Interviewer: The target is an SMc04008-like domain-containing protein, with this sequence: MTNPIPEQSQTEIEAAAFRRLVQHLREHTEVQNLDLMNLAGFCRNCLSKWYRAEAGERGFELSDPDAREIIYGMPYEEWKSRYQKGPKQDHK

The starting binder is an antibody Fv: VH: EVKLEESGGGLVQPGGSLKLSCAASGFTDDIVIMSWVRQTPDKRLELVAATMEIIDIDYYPDSVKGRFTISRDRAKNTLYLQMSSLKSEDTAMYYCTRLPMGPGGHKDYWGQGTLVTVSA VL: DIVMTQSQKFMSTSVGDRVTVTCKASQNVNRVVAWYQQKPGQSPKGLIYSASNRYSGVPDRFIGSGSGTDFTLTISNVQSGDLAEYFCQQRLQYPYTFGAGTKLELK

Co-folded model of the target and the binder:
């Protein structure tokens, strides 16, 4: 399939769309990482691992915590303590 | 070759303890859920522990919560299930499972199982 | 917990037949259902994920279908090697729960 938009602009559009995806996930903290994994096969931490890998391919060394902070907009440990819940299967 | 191999099962009295091991080989790191699933004599299958390392969550159903602990030795690529306060209803074949998640990972893997018998 | 019900404990069939194993979820599980085959003396083996997708190496005669609460595994052109027990599993919500199984027997 051929994209009619010039390649440089495609890159800029993809980056902007990615930033919007990341911002959306930051705003919807009620959506758990396990929910995302079950529905789509990836989660916020998966995005951080992909980001870190792509940065490494291009010669930029990111630590795992730094890559997570880029995705979450805060340290992952803080996000985990504030928003992450266990599985929702405990219905009695 | 991809392989999961359980060990550590046996005969124990009620109230006893056992530690099961699952040696994993042939796997590359991926987004995975590692778990223990048991099959009771009536053939029912039940998840009894899972570790979702990517999100730092361990899960236990109420039937074993507080009695079973899942853990992992990453250097040895080995998954453990520490069982304590064992009851007759814990009698089952215990399977180690690996479920890849995310793009490209669809096939779950099961070991051969290790038998735990809890009898008075 | 989400209850997975397989109402048929046993099914008898002949080589070449077509059989359908049913599974009903106690609530909507979207399409997040897997099917397993367990032959005597062996561990369970995955056949189907996400209701209808066959794992690599699974013959085309194994057909998964359904969404919401009602799911089926259809085996066309039954072979003698299909003598096994079949379990459904939901993977939407922990704990992942299994049906009680349906044992397929040859006449």
């Amino acid at each position: 399939m051929t994209n009619p938009i010039p390649e440089q602009s495609q890159t800029e559009i993809e980056a902007a769309a990615f930033r919007r995806l990341v911002q959306h996930l930051r705003e919807h903290t009620e959506v758990q990482n396990l929910d995302l994994m079950n529905l789509a096969g990836f989660c916020r931490n998966c995005l951080s691992k992909w980001y870190r890998a792509e940065a490494g391919e291009r010669g930029f060394e990111l630590s795992d915590p730094d890559a997570r902070e880029i995705i979450y907009g805060m340290p992952y440990e803080e996000w985990k303590s504030r928003y992450q819940k266990g599985p929702k299967q405990d219905h009695k | 070759e991809v392989k999961l191999e359980e060990s550590g099962g046996g005969l124990v009295q009620p109230g006893g303890s056992l530690k099961l091991s699952c040696a994993a080989s042939g796997f590359t790191d991926d987004i995975v859920i590692m778990s223990w699933v048991r099959q009771t004599p009536d053939k029912r299958l039940e998840l009894v522990a899972a570790t979702m390392e990517i999100i730092d969550i361990d899960y236990y159903p109420d039937s074993v919560k507080g009695r079973f602990t899942i853990s992992r030795d990453r250097a040895k690529n080995t998954l453990y299930l520490q069982m304590s306060s064992l009851k007759s209803e814990d009698t089952a074949m215990y399977y180690c499972t690996r479920l890849p998640m995310g793009p490209g990972g669809h096939k779950d893997y099961w070991g051969q199982g290790t038998l735990v018998t809890v009898s008075a | 917990d989400i209850v997975m019900t397989q109402s048929q404990k046993f099914m008898s069939t002949s080589v070449g037949d077509r059989v359908t194993v049913t599974c009903k979820a106690s609530q909507n599980v979207n399409r997040v259902v897997a099917w397993y085959q367990q032959k005597p003396g062996q561990s369970p083996k995955g056949l189907i994920y996400s209701a209808s997708n066959r794992y690599s190496g699974v013959p085309d005669r194994f057909i998964g279908s359904g969404s919401g609460t009602d799911f089926t595994l259809t085996i066309s052109n039954v072979q003698s090697g299909d003598l096994a027990e079949y379990f459904c599993q939901q993977r939407l919500q922990y704990p992942y729960t299994f049906g009680a199984g349906t044992k397929l027997e040859l006449k």

How does it sit?

Designer: It has no settled position on the target. All structures here, and all verdicts on binding, come from computation rather than measurement. Numbering runs sequentially along each chain; binder residues are marked VH or VL, and the rest belong to the target.

Interviewer: The first trial is VL L92Y, in CDR-L3, where the leucine has no reliable contacts. Which direction does binding move?

Designer: Downward, in the prediction. The larger, aromatic side chain still leaves the pose uncertain, so no contact explains the drop. The starting design remains the incumbent, our best so far.

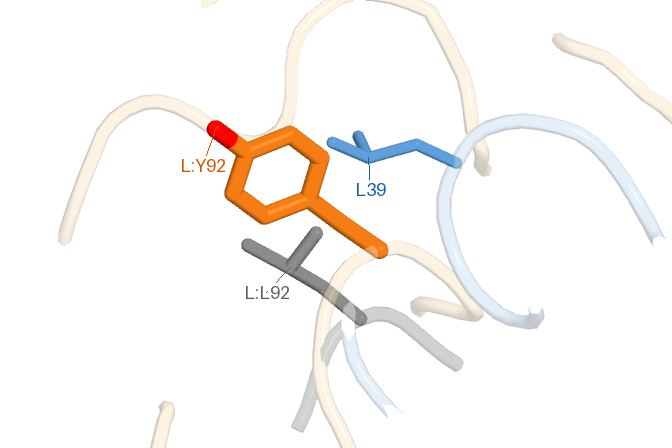
VL L92Y near target Leu39, with the old side chain gray, the new one orange and the target's residues blue. These views use one predicted model apiece and draw its polar contacts as dashes; only those that persist from model to model count as bonds in the text.

Interviewer: Does VL Y94R, replacing a tyrosine with no known partner in the same loop, improve or worsen binding?

Designer: It is predicted to worsen it. Trading the ring for a positive charge yields no dependable pose, and the tyrosine stays.

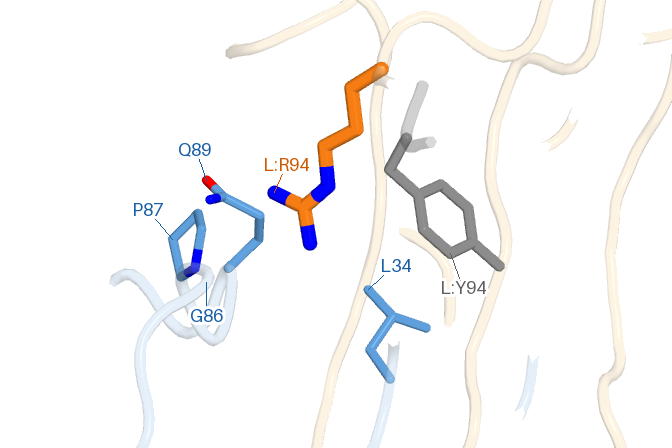
VL Y94R with target Leu34, Gly86, Pro87 and Gln89.

Interviewer: VH Asp56, in CDR-H2, also has no established contacts. Could D56Y weaken the interaction?

Designer: Unlikely; it should strengthen it, and a defined pose appears. The tyrosine hydrogen-bonds to Arg68, packs against Arg68 and Tyr76, and makes a backbone hydrogen bond with Lys80. A broad ring with a polar tip probably suits these helical residues, which offer both flat surfaces and hydrogen bonding. This becomes the incumbent.

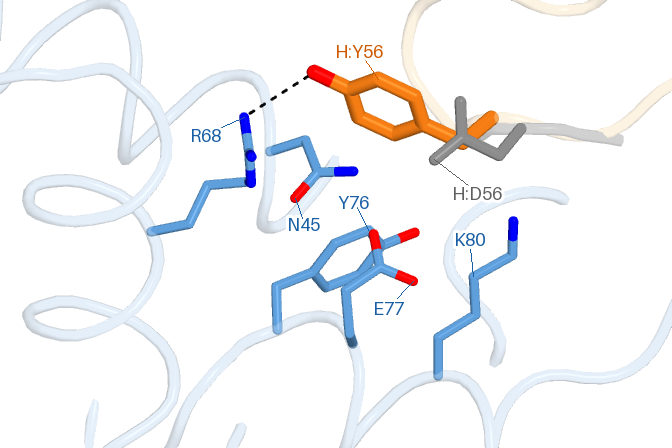
VH D56Y with target Asn45, Arg68, Tyr76, Glu77 and Lys80.

Interviewer: Nearby VH Asp58 makes no lasting contact with the target. Can D58E be regarded as beneficial?

Designer: No, it is modelled as detrimental. The charge is unchanged and the side chain only a carbon longer, yet the pose becomes uncertain. The contacts don't say why, and we keep aspartate.

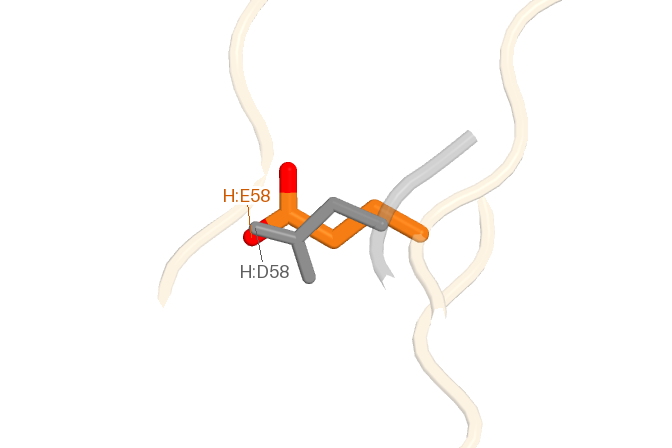
VH D58E, with no target residue close enough to draw.

Interviewer: VH Tyr56 engages Arg68, Tyr76 and Lys80. Would Y56T tighten or loosen the grip?

Designer: Loosen it, by the prediction, and the binder no longer settles. Threonine has a hydroxyl, but presumably lacks the reach and surface of the ring. Tyrosine stays.

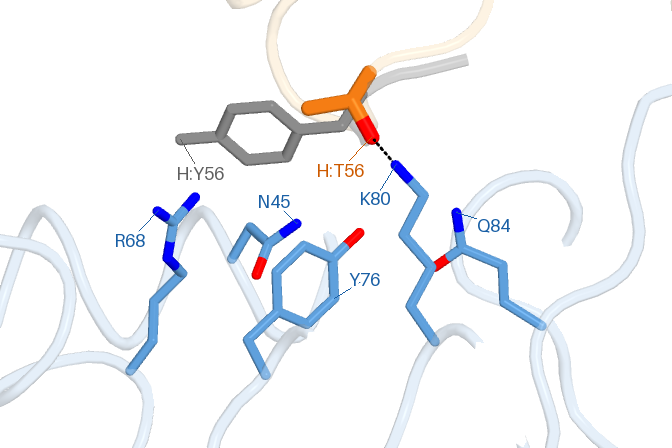
VH Y56T with target Asn45, Arg68, Tyr76, Lys80 and Gln84.

Interviewer: This trial combines VH I55W, I57T and P103I. VH Ile55 packs against Asn33 and Leu34, with backbone hydrogen bonds to Tyr76 and Gln84. VH Ile57 rests on Gln84 and Pro87, and VH Pro103, in CDR-H3, on Leu39 and Ala40. Is binding gained or reduced?

Designer: Sharply reduced in the model, with no reliable pose left. Tryptophan may crowd its site, threonine offers less nonpolar surface, and losing proline may relax the loop, but we cannot single out a cause. None is kept.

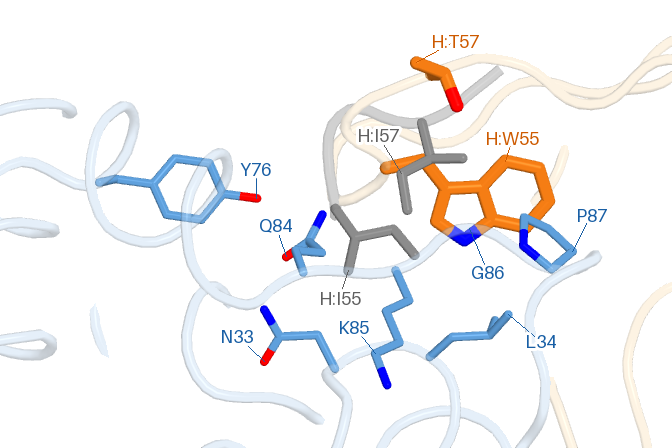
VH I55W and I57T, laid onto the earlier design's pose, with target Asn33, Leu34, Tyr76, Gln84, Lys85, Gly86 and Pro87.

Interviewer: VH Ile31, in CDR-H1, lies against Met37. Which way does binding go with I31R?

Designer: Upward, as computed. Arginine keeps Met37, adds packing against Cys46 and hydrogen-bonds to the backbone of Gly41. Its long stem probably does the isoleucine's job while its tip reaches a polar partner in a target loop. The swap joins the incumbent.

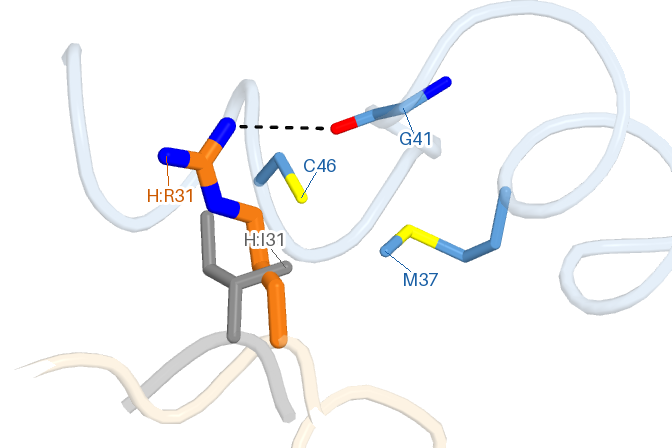
VH I31R with target Met37, Gly41 and Cys46.

Interviewer: VH Y56G removes the side chain lying on Arg68 and Tyr76. Does that improve or worsen binding?

Designer: The prediction worsens. Glycine only grazes Lys80, and the Arg68 and Tyr76 contacts vanish. The missing ring is the likely cause, perhaps along with a floppier backbone. The incumbent stands.

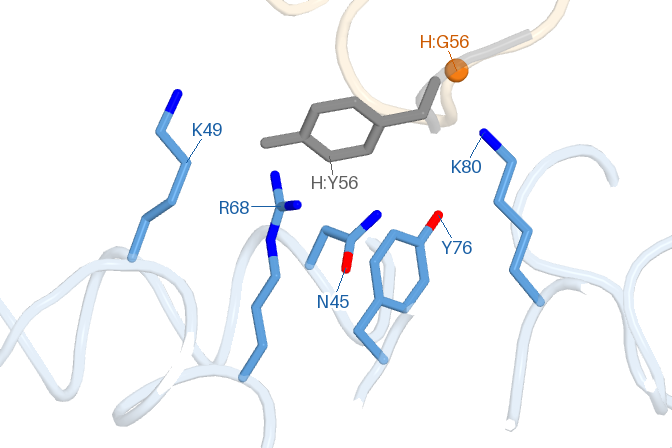
VH Y56G with target Asn45, Lys49, Arg68, Tyr76 and Lys80.

Interviewer: VH Ile54, in CDR-H2, nestles among Met37, Asn45, Cys46 and Lys49, with a backbone hydrogen bond to Asn45. Could I54W weaken the interaction?

Designer: Yes, it is expected to weaken it greatly, and the pose is lost. Tryptophan is probably too bulky for this spot between helical residues, so isoleucine stays.

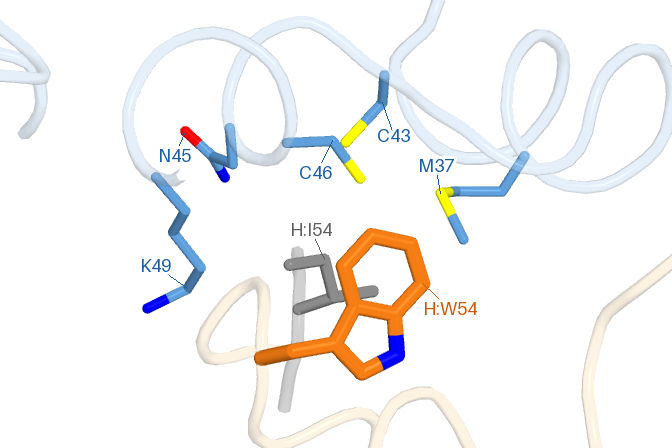
VH I54W, laid onto the earlier design's pose, with target Met37, Cys43, Asn45, Cys46 and Lys49.

Interviewer: VL Arg31, in CDR-L1, has no consistent partner on the target. Is R31S beneficial?

Designer: No, it looks inconsequential in the prediction. Serine finds no partner either, suggesting that this position lies outside the interface. The incumbent keeps its arginine.

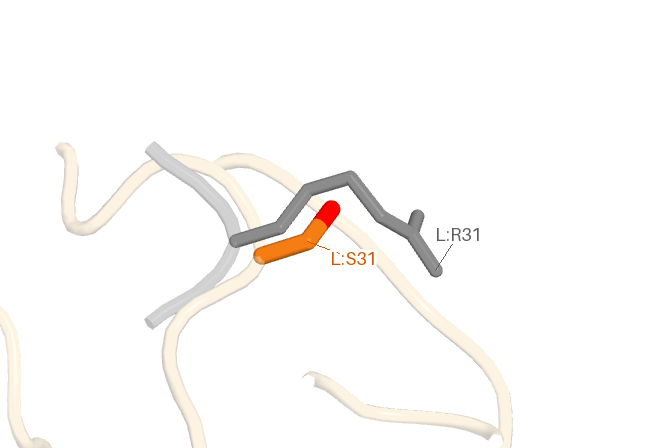
VL R31S, with no target residue within drawing range.

Interviewer: Now take VH I57Q, VL N30K and VL Y94F together. In the incumbent, VH Ile57 only brushes the stretch from Gln84 to Pro87, VL Asn30 makes no steady contact, and VL Tyr94 packs against Pro87. Would they tighten or loosen the grip?

Designer: Tighten it, the model says. VH Gln57 skims the same stretch plus Lys80, VL Lys30 stays unengaged, and VL Phe94 keeps Pro87. VH Met52 now packs against Pro87 too. Better nonpolar packing around that proline may explain the gain, but no single swap can be credited. All three enter the incumbent.

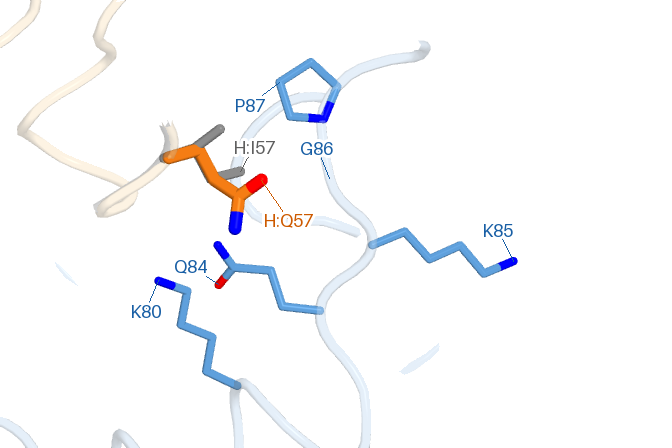
VH I57Q with target Lys80, Gln84, Lys85, Gly86 and Pro87.

Interviewer: VH Tyr59, in CDR-H2, lightly touches Pro87 and Lys88. Is binding gained or reduced with Y59F?

Designer: Predicted binding is reduced. Phenylalanine holds no steady contact, and both VH Met52 and VL Phe94 lose Pro87. The hydroxyl may help position this target loop, though no hydrogen bond from it to the target is evident. Tyrosine is retained.

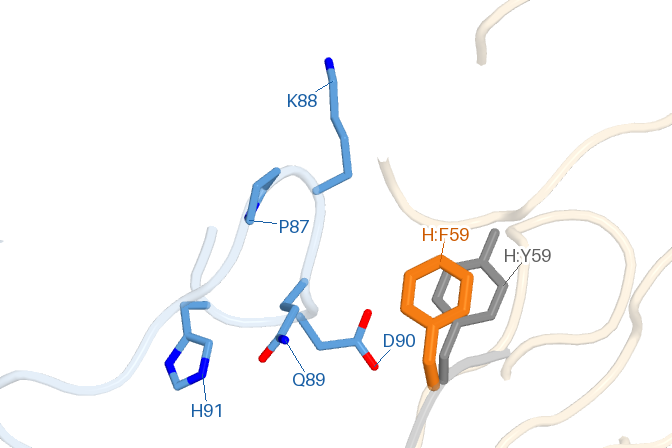
VH Y59F with target Pro87, Lys88, Gln89, Asp90 and His91.

Interviewer: VH I54L changes the branching of the residue sitting among Met37, Asn45, Cys46 and Lys49. Which direction does binding move?

Designer: Downward, computationally. Leucine keeps those contacts and the backbone bond to Asn45, and adds Cys43. VH Asp30 also gains packing against Lys49, and VH Pro103 against Gly41. The contacts therefore don't explain the loss; isoleucine's shape may simply fit better, and it stays.

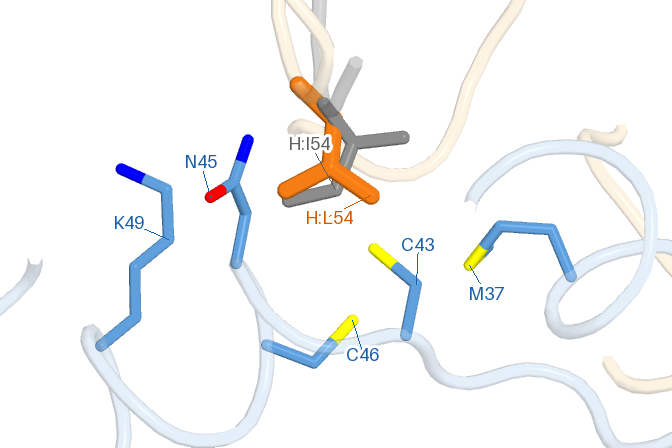
VH I54L with target Met37, Cys43, Asn45, Cys46 and Lys49.

Interviewer: VH Gln57 makes only glancing contact with Lys80 and the stretch from Gln84 to Pro87. Does Q57E improve or worsen binding?

Designer: It improves the prediction. Glutamate hydrogen-bonds to Gln84 and packs against Gly86 and Pro87. The two side chains are nearly the same size, so the likely difference is the carboxylate, a strong hydrogen-bond acceptor in a lysine-rich neighborhood. This is the new incumbent.

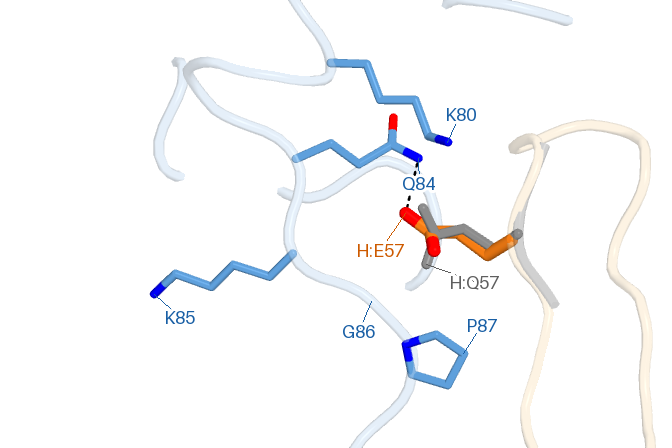
VH Q57E with target Lys80, Gln84, Lys85, Gly86 and Pro87.

Interviewer: VH Tyr56 still bonds to Arg68 and Lys80 and packs against Arg68 and Tyr76. Could Y56V weaken the interaction?

Designer: Yes, the predicted loss is large. Valine packs against Tyr76 and Lys80 and keeps the backbone bond, but loses Arg68 entirely. Given aspartate, threonine and glycine too, this site seems to need a side chain long and broad enough to cover Arg68. Tyrosine stays.

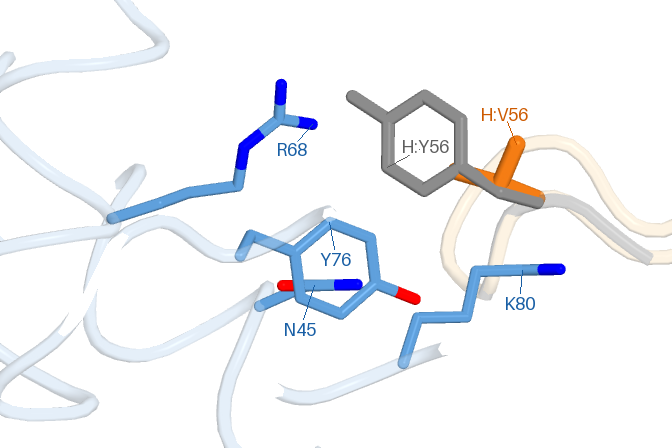
VH Y56V with target Asn45, Arg68, Tyr76 and Lys80.

Interviewer: With VH Glu57 in place, VH Ile54 still contacts Met37, Asn45, Cys46 and Lys49. Can I54L be regarded as beneficial in this setting?

Designer: No, it is again predicted to be detrimental. Leucine keeps those contacts and adds Cys43, while VH Tyr56 gains packing against Lys80 and VH Glu57 forms a salt bridge with it. However, VH Arg31 loses its bond to Gly41. That may contribute, but the earlier leucine trial fell without that loss, so shape remains the more consistent guess. The swap is dropped.

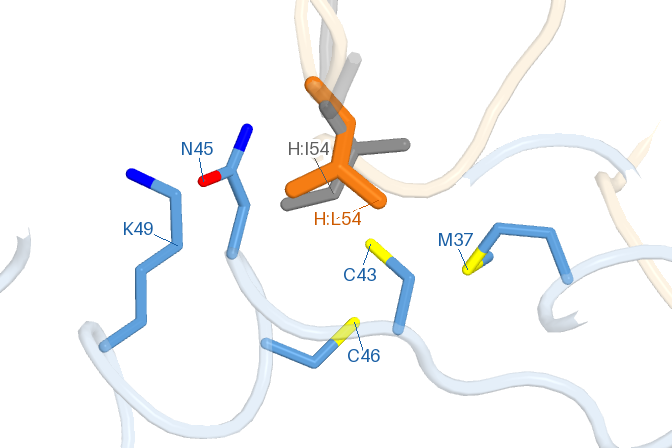
VH I54L in the VH Glu57 design, with target Met37, Cys43, Asn45, Cys46 and Lys49.

Interviewer: Which design is best overall?

Designer: The incumbent carrying VH I31R, D56Y and I57E, the last reached through glutamine, with VL N30K and Y94F. It has a well-defined modelled interface and is predicted to bind far better than the start.

Its sequence is: VH: EVKLEESGGGLVQPGGSLKLSCAASGFTDDRVIMSWVRQTPDKRLELVAATMEIIYEDYYPDSVKGRFTISRDRAKNTLYLQMSSLKSEDTAMYYCTRLPMGPGGHKDYWGQGTLVTVSA VL: DIVMTQSQKFMSTSVGDRVTVTCKASQNVKRVVAWYQQKPGQSPKGLIYSASNRYSGVPDRFIGSGSGTDFTLTISNVQSGDLAEYFCQQRLQFPYTFGAGTKLELK

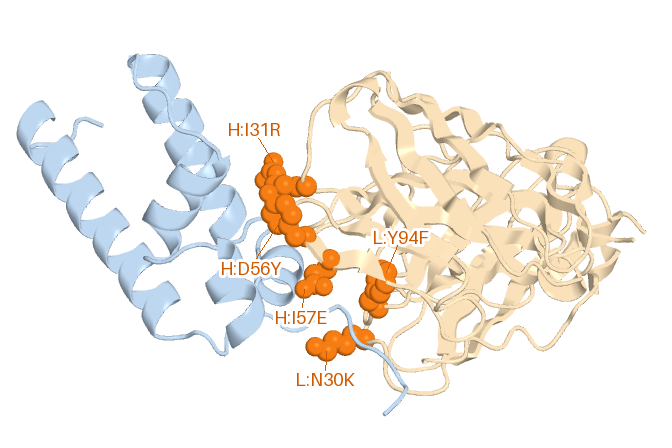
The whole final complex, with the target pale blue, the binder pale orange and the side chains that differ from the start as orange spheres.

Interviewer: What does this target want from a binder?

Designer: The predictions favor an interface led by CDR-H2. They favor tyrosine at VH 56, covering Arg68 and Tyr76, and isoleucine at VH 54, among Met37, Asn45, Cys46 and Lys49. VH Ile55 lies between them against Asn33 and Leu34, and all three make backbone hydrogen bonds. Glutamate suits VH 57, bonding to Gln84, and arginine suits VH 31, reaching past Met37 to Gly41.

Around that core, VH Met52, VH Tyr59 and VL Phe94 gather nonpolar surface on Pro87. VH Asp30 forms a salt bridge with Lys49, VH Met101 meets Met37, and VH Pro103 meets Leu39 and Ala40, though none of these three is varied alone. VL Asp1 sits near the like-charged Asp90, a possible but untested liability.

The predictions argue against small residues at VH 56 and bulk at VH 54. They also disfavor some conservative swaps: leucine at VH 54, glutamate at VH 58 and phenylalanine at VH 59.